# Antibody Fv substitutions against a Bosea Ner winged helix-turn-helix DNA-binding domain-containing protein

Target sequence: MSNWTKQQILFALRESGTTVAAIAEKAEISRFTIYGALEQPYPKVANLISEALGKQPHDIWPEHYDATGARRGLLTRERAA

Starting Fv, numbered sequentially along each chain: VH: QVQLVQSGAEVKKPGSSVKVSCKASGGSLIYAHISWVRQAPGQGLEWMGWIDNVPDTTNYAQKFQGRVIITADESSNTAYMELNSLKSEDTAVYYCAKVKAIDSDGPVQTTTRVLDIWGQGTMVTVSS VL: DIVLTQTPLSLPVSLGDQASISCRSSQSLVDAAGDNVLHWYLQKPGQSPKLLIYKASNRASGVPDRFSGSGSGTDFTLKISRVEAEDLGVYFCSQTLQTDHVTFGAGTKLELK

Co-folded model of the target and the binder:
């Protein structure tokens, strides 16, 4: 199982009638925080996106979440390789 | 519109600790960025630090590093500031403020942060 | 750390006067997008601070147009075209250029002569 790509997530949001900008505005956070974390999300970004799509985090990021919704090992975002 | 309501005034002895609460109403703190600012009597504003809940990070002013702990409890919709090892110089009004993020519109991506909504303040008096 | 120096510290006025308050930064406050990351707050007597101006020249919601901000880089000015009684209080400039640093100027007290 592979994580959704950034493009897949953005397309799914549009098909659901929303955008990253709309989600960010409703949550009162920077849209750049969401954009920057789409492929390796922080837990709260994962929750924002999952709720907007009506999905579980493991549906979108199976490499980061197991089927129970638990985060697979704490991943620290590395600096660019 | 979010409103921030802070806990009541406190009188403390030197060497003790204080924990000031900041409860949000009319909105949720689950994704919020909360700043703490104090003002000694007759003095200016002094930034203490903030907690950003997306991503989950805290930053403290160097002056308070090691003495201040800023937290948020999403279930009670309340942020906290704890200041340890109190001295008489810590006598001040302590404010919480909600940080507003203002994104740039052009091709270069920057975010400006401002203290948009402020609590009413909590007087903490440290005296022996 | 970035130091903000406000002048004057006390500004006595008559109602209807124009007032001008200066804030000078120890470092440039221009971000990568070219925005000046300097803000102005008013604290009226007995009240919490209130945001007036963000990014040097943008009025916050509900702020009257008699307030205007200007300047760039290291030198910034807040002007009030016709001072009203509700404008009295202490004005603070503040910078948020760095995400882990917020500083305030010492304040300028706008008070009646």
């Amino acid at each position: 199982m592979s994580n959704w790509t950034k493009q897949q997530i953005l397309f799914a949001l549009r098909e659901s009638g929303t955008t990253v900008a709309a989600i960010a505005e409703k949550a009162e956070i920077s849209r750049f925080t969401i954009y920057g974390a789409l492929e390796q999300p922080y837990p709260k970004v994962a929750n924002l996106i999952s709720e907007a799509l009506g999905k579980q985090p493991h549906d979108i990021w199976p490499e980061h979440y197991d089927a129970t919704g638990a985060r697979r090992g704490l991943l620290t975002r590395e600096r660019a390789a | 519109q979010v409103q921030l309501v802070q806990s009541g005034a406190e009188v403390k002895k030197p060497g003790s600790s204080v924990k000031v609460s900041c409860k949000a109403s009319g909105g949720s703190l689950i994704y919020a960025h909360i700043s703490w600012v104090r003002q000694a009597p007759g003095q200016g504003l002094e930034w203490m630090g903030w907690i950003d809940n997306v991503p989950d990070t805290t930053n403290y002013a160097q002056k308070f590093q090691g003495r201040v702990i800023i937290t948020a409890d999403e279930s009670s919709n309340t942020a906290y500031m704890e200041l340890n090892s109190l001295k008489s110089e810590d006598t001040a009004v302590y404010y919480c403020a909600k940080v507003k993020a203002i994104d740039s519109d052009g091709p270069v991506q920057t975010t400006t942060r401002v203290l948009d909504i402020w609590g009413q303040g909590t007087m903490v008096t440290v005296s022996s | 750390d970035i130091v903000l120096t406000q002048t004057p510290l006390s500004l006595p006025v008559s109602l209807g006067d124009q007032a001008s308050i200066s804030c000078r930064s120890s470092q440039s406050l221009v971000d990568a997008a070219g925005d000046n990351v300097l803000h102005w707050y008013l604290q009226k007597p007995g009240q919490s601070p209130k945001l007036l101006i963000y990014k040097a020249s943008n009025r916050a919601s509900g702020v009257p147009d008699r307030f205007s901000g200007s300047g760039s880089g290291t030198d910034f000015t807040l002007k009030i075209s016709r001072v009203e009684a509700e404008d009295l209080g202490v004005y603070f400039c503040s910078q948020t250029l760095q995400t882990d640093h917020v500083t305030f100027g010492a304040g300028t007290k706008l008070e009646l002569k």

All structures and binding changes here come from computational modelling of the interface, not from measurement.

## Heavy-chain Q109M

With Q109M in CDR-H3, predicted binding is essentially unchanged. Methionine lies against target Phe32 just as glutamine does, so the greasier side chain finds no new partner. The starting design remains the reference.

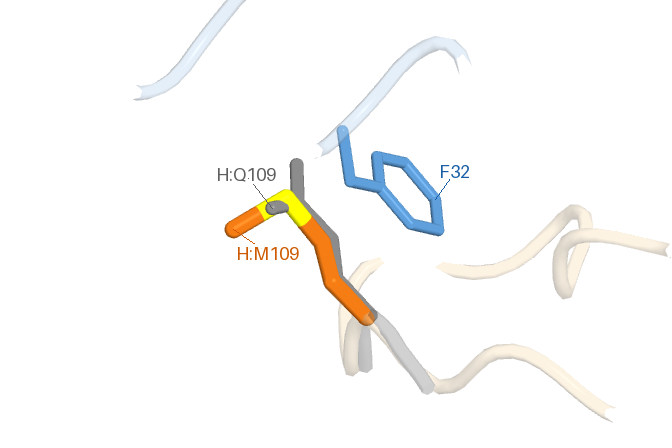
Heavy-chain Q109M beside target Phe32, with the old side chain gray, the new one orange and target residues blue. The close-ups each come from a single predicted structure, whose polar contacts are dashed; the description keeps to bonds found in a majority of the models.

## Heavy-chain P55F+Q109P

The P55F+Q109P mutant is a better predicted binder and becomes the reference. In CDR-H2, Pro55 meets only target Tyr42, whereas the larger phenylalanine ring also reaches Thr33. Pro109 keeps the contact with target Phe32, while heavy-chain Val54 loosens its hold on target Ile29 and Lys44. The wider coverage by Phe55 may explain the gain, but neither substitution is tested alone.

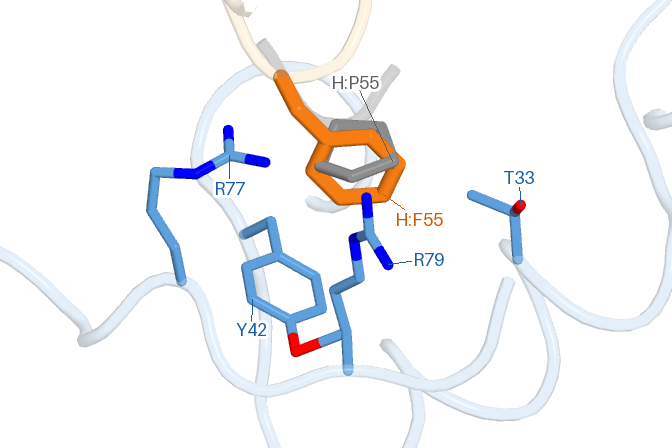
Heavy-chain P55F with target Thr33, Tyr42, Arg77 and Arg79.

## Heavy-chain F55H+P109G

F55H+P109G ranks about level with the reference and is not kept. His55 stays against target Tyr42 but loses Thr33, and Gly109 only grazes target Phe32. Heavy-chain Tyr31 picks up target Ile29, which may offset these losses.

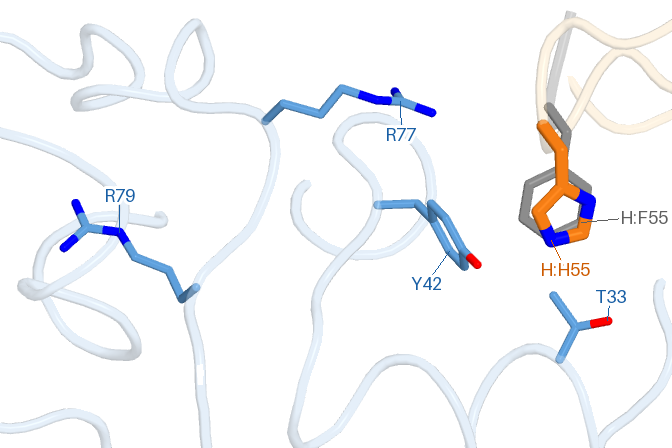
Heavy-chain F55H with target Thr33, Tyr42, Arg77 and Arg79.

## Heavy-chain Y31L+H33I

Predicted binding is stronger with Y31L+H33I, and both CDR-H1 substitutions join the reference. Heavy-chain Tyr31 rests against target Ala27, Lys44 and Leu48, of which the smaller leucine keeps only Lys44. Neither histidine nor isoleucine at position 33 touches the target consistently. The contacts do not explain the gain.

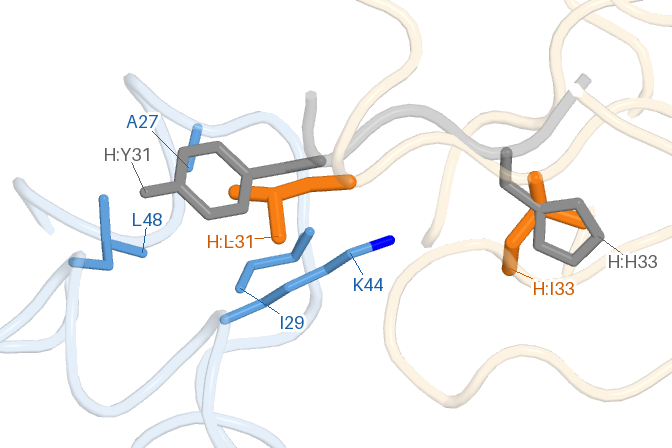
Heavy-chain Y31L+H33I with target Ala27, Ile29, Lys44 and Leu48.

## Heavy-chain F55W+K98S

F55W+K98S is predicted to bind far worse and is discarded. The bulkier Trp55 retains target Tyr42 but not Thr33. In CDR-H3, Lys98 forms a salt bridge with target Glu28, which the short, neutral serine cannot replace. Losing this charge pair is a likely cost, though tryptophan may contribute.

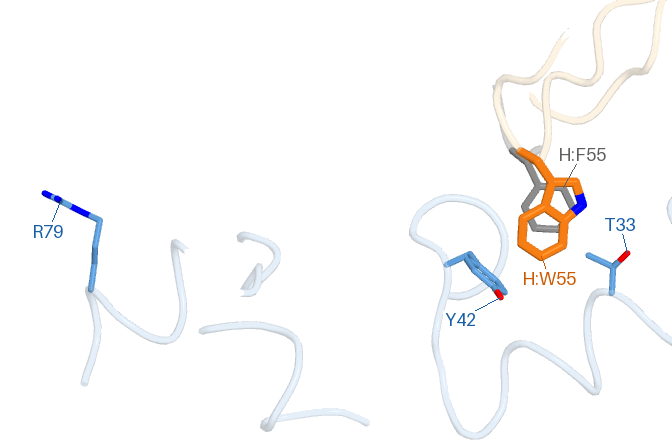
Heavy-chain F55W with target Thr33, Tyr42 and Arg79.

## Heavy-chain V54F+D56E

The CDR-H2 mutant V54F+D56E ranks far lower, so the reference stands. Phe54 presses against target Ile29, Thr33, Lys44 and Val45, which valine only brushes. However, the salt bridge from Asp56 to target Lys44 disappears, even though glutamate carries the same charge. The longer acid may be poorly placed, or the ring may crowd the site.

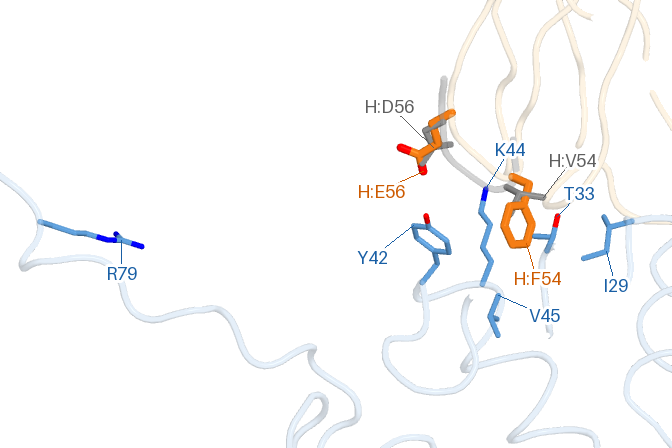
Heavy-chain V54F+D56E with target Ile29, Thr33, Tyr42, Lys44 and Val45.

## Heavy-chain A101V

A101V in CDR-H3 is predicted to bind better and is carried forward. Alanine makes only glancing contact with target Ser30, while valine settles against the neighbouring Ile29. Its extra methyl groups probably help cover this hydrophobic residue in the target's loop.

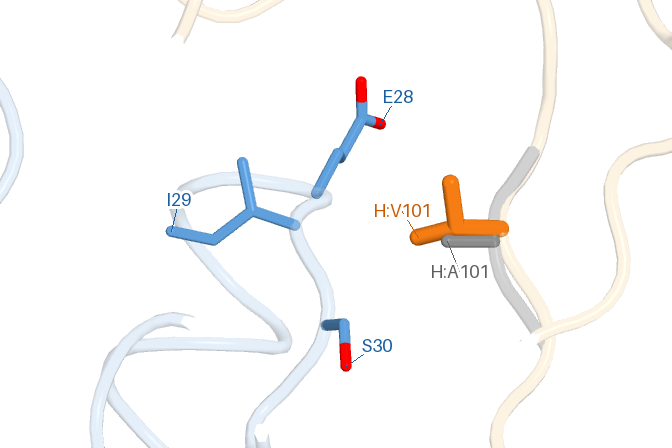
Heavy-chain A101V with target Glu28, Ile29 and Ser30.

## Heavy-chain T111I

T111I in CDR-H3 leaves predicted binding about where it is, and the reference keeps threonine. The hydrogen bond from Thr111 to target Ser30 gives way to isoleucine packing against Ser30 and Phe32, and heavy-chain Val101 also gains contact with Ser30. The added packing appears to balance the lost bond.

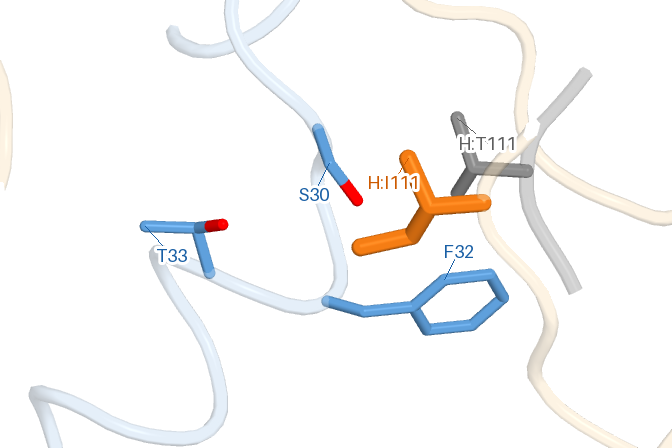
Heavy-chain T111I with target Ser30, Phe32 and Thr33.

## Heavy-chain V54M+D56H

V54M+D56H is a poorer predicted binder and is dropped. Met54 firms up valine's faint contacts with target Ile29, Thr33, Lys44 and Val45, and heavy-chain Leu31 reaches target Leu48. His56 only skims target Tyr42 and Lys44, without aspartate's salt bridge. As with V54F+D56E, extra packing does not seem to repay that loss, although the two positions are never varied separately.

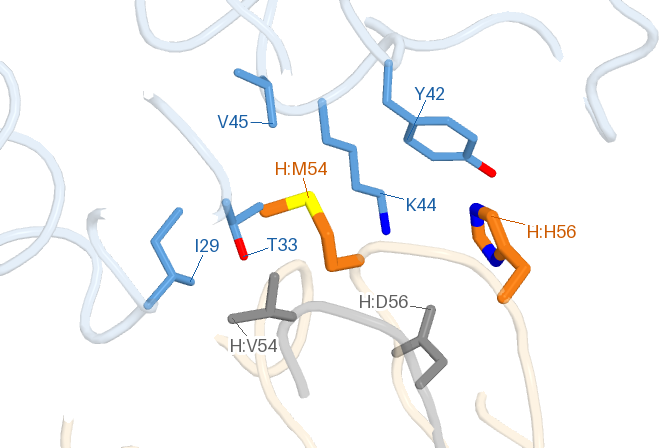
Heavy-chain V54M+D56H with target Ile29, Thr33, Tyr42, Lys44 and Val45.

## Heavy-chain D103S+T110R

Predicted binding is much weaker for the CDR-H3 mutant D103S+T110R, which is not kept. Asp103 lies along target Ser30, Arg31 and Phe32, hydrogen-bonding to Ser30 and the Arg31 backbone and forming a salt bridge with Arg31. Serine retains only the Ser30 bond and the Phe32 contact. Arg110, like threonine, hardly reaches target Phe32.

Heavy-chain Val101 also loses target Ile29, and Thr111 its bond to target Ser30. Removing the acid while adding a positive charge may unsettle the whole loop near the target's arginine.

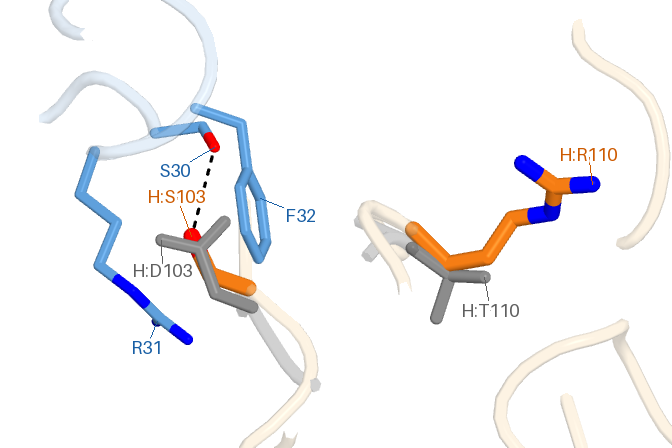
Heavy-chain D103S+T110R with target Ser30, Arg31 and Phe32.

## Heavy-chain I33H + light-chain T96N

Heavy-chain I33H with T96N in CDR-L3 ranks lower, and the reference is unchanged. Neither position has a lasting target contact before or after, and heavy-chain Leu31 even gains target Leu48, so the contacts leave the decline unexplained. Together with Y31L+H33I, this hints that Ile33 helps indirectly, but the light-chain substitution could equally be responsible.

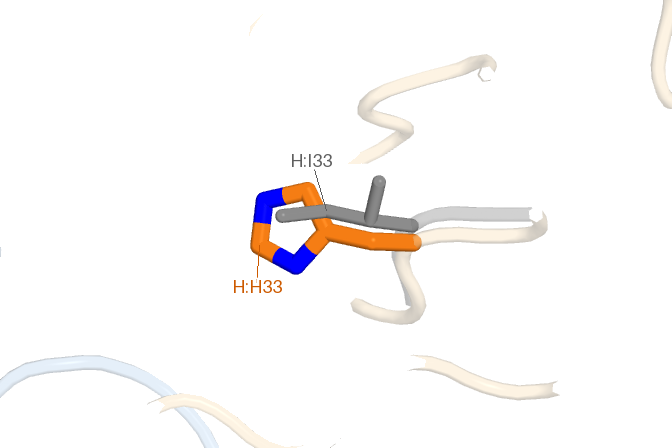
Heavy-chain I33H, with no target residue near enough to be drawn.

## Heavy-chain K98H+T111H

K98H+T111H is a far poorer predicted binder and is set aside. His98, shorter than lysine and mostly uncharged, loses the salt bridge to target Glu28. His111 preserves the hydrogen bond to target Ser30 and adds contact with Phe32, while heavy-chain Val101 slips off target Ile29. Both mutants lacking Lys98 fall sharply, which suggests that its salt bridge matters, though each carries a second substitution.

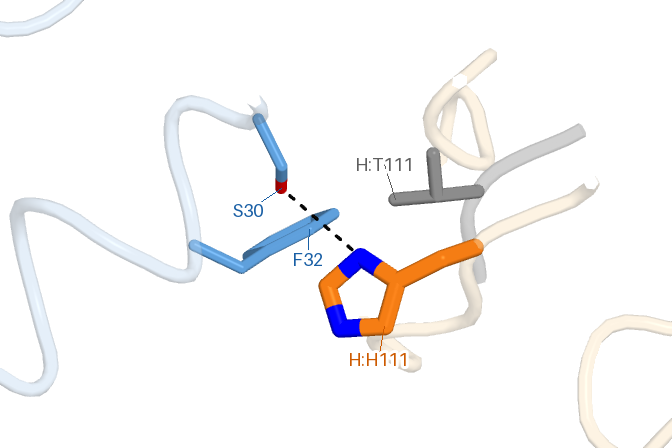
Heavy-chain T111H with target Ser30 and Phe32.

## Heavy-chain N53D+F55H

The CDR-H2 mutant N53D+F55H is predicted to bind worse and is not adopted. Asp53 keeps asparagine's backbone hydrogen bond with target Lys44 and adds a salt bridge, and heavy-chain Leu31 gains target Leu48. But heavy-chain Ile30 loses both its backbone hydrogen bond and its packing with Lys44, and His55 has only a light touch on target Thr33 and Tyr42.

In the reference, Lys44 already pairs with heavy-chain Asp56 and Glu74, so another acid may merely rearrange its partners. F55H is tolerated in an earlier mutant, but its share of the loss here is unknown.

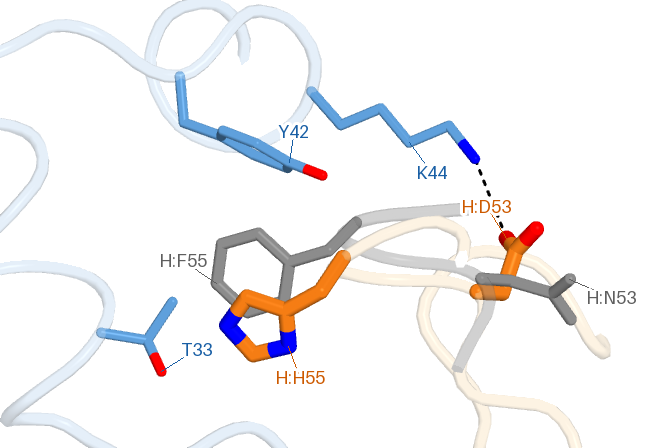
Heavy-chain N53D+F55H with target Thr33, Tyr42 and Lys44.

## Heavy-chain F55I+D103Q

F55I+D103Q ranks far below the reference and is discarded. The complex cannot be modelled reliably, so the new contacts are unknown. Isoleucine lacks the ring that spans target Thr33 and Tyr42, and neutral glutamine cannot reproduce the salt bridge to target Arg31. Either could contribute.

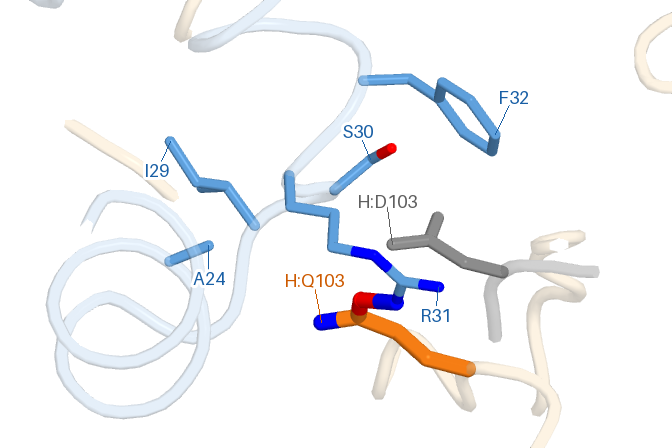
Heavy-chain D103Q with target Ala24, Ile29, Ser30, Arg31 and Phe32.

## Heavy-chain D103Y

With D103Y, predicted binding is far weaker, and the reference keeps aspartate. No dependable binding pose emerges. This single substitution isolates position 103, where a large, neutral ring is presumably a poor stand-in for a compact acid bonded to target Ser30 and Arg31.

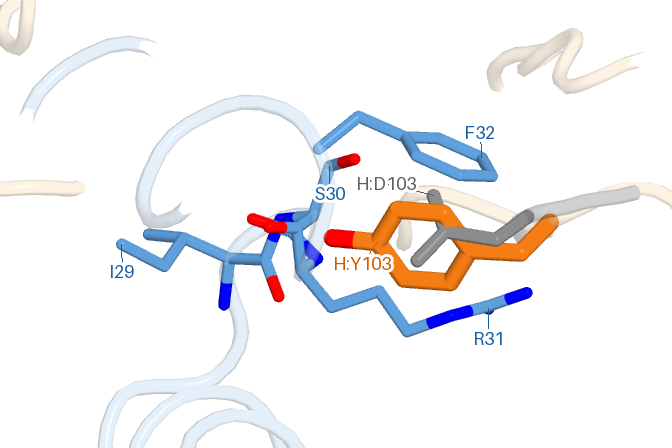
Heavy-chain D103Y laid onto the reference pose, with target Ile29, Ser30, Arg31 and Phe32.

## The final design and what the target favors

The best design carries heavy-chain Y31L+H33I+P55F+A101V+Q109P. It is a far better predicted binder than the starting Fv, with a confidently modelled interface formed by the heavy chain.

Final sequence: VH: QVQLVQSGAEVKKPGSSVKVSCKASGGSLILAIISWVRQAPGQGLEWMGWIDNVFDTTNYAQKFQGRVIITADESSNTAYMELNSLKSEDTAVYYCAKVKVIDSDGPVPTTTRVLDIWGQGTMVTVSS VL: DIVLTQTPLSLPVSLGDQASISCRSSQSLVDAAGDNVLHWYLQKPGQSPKLLIYKASNRASGVPDRFSGSGSGTDFTLKISRVEAEDLGVYFCSQTLQTDHVTFGAGTKLELK

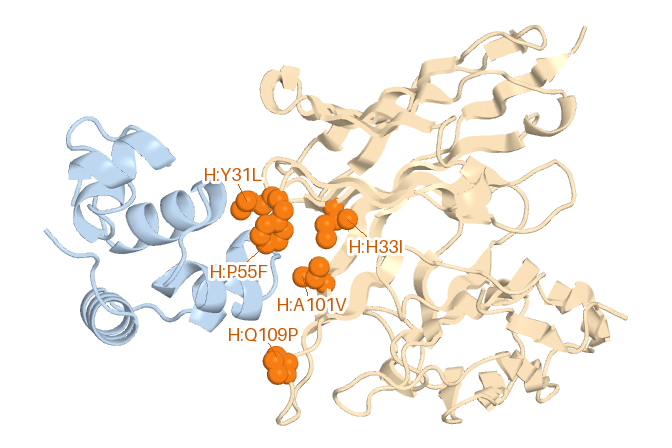
The final complex, with the target pale blue, the Fv pale orange and the side chains that differ from the start as orange spheres.

The predictions favor keeping the charge pairs. The clearest is heavy-chain Asp103, a short acid at the helical target residue Arg31. Evidence from double mutants also supports Lys98 opposite target Glu28 and Asp56 opposite target Lys44. That lysine is further held by framework Glu74 and by backbone hydrogen bonds with heavy-chain Ile30 and Asn53.

Around these anchors, the predictions favor moderately sized hydrophobic side chains on the heavy chain. Valine at 101, against target Ile29, is the only gain traced to a single substitution. Phe55 across target Thr33 and Tyr42, Leu31 beside target Ile29 and Lys44 in the final model, and Ile33 away from the target each arrive with a partner substitution. Positions 109 and 111, near target Phe32 and Ser30, appear more tolerant.

The changes to avoid, by these predictions, are replacing Asp103, giving up a salt bridge for more packing, and probably crowding target Lys44 with another acid.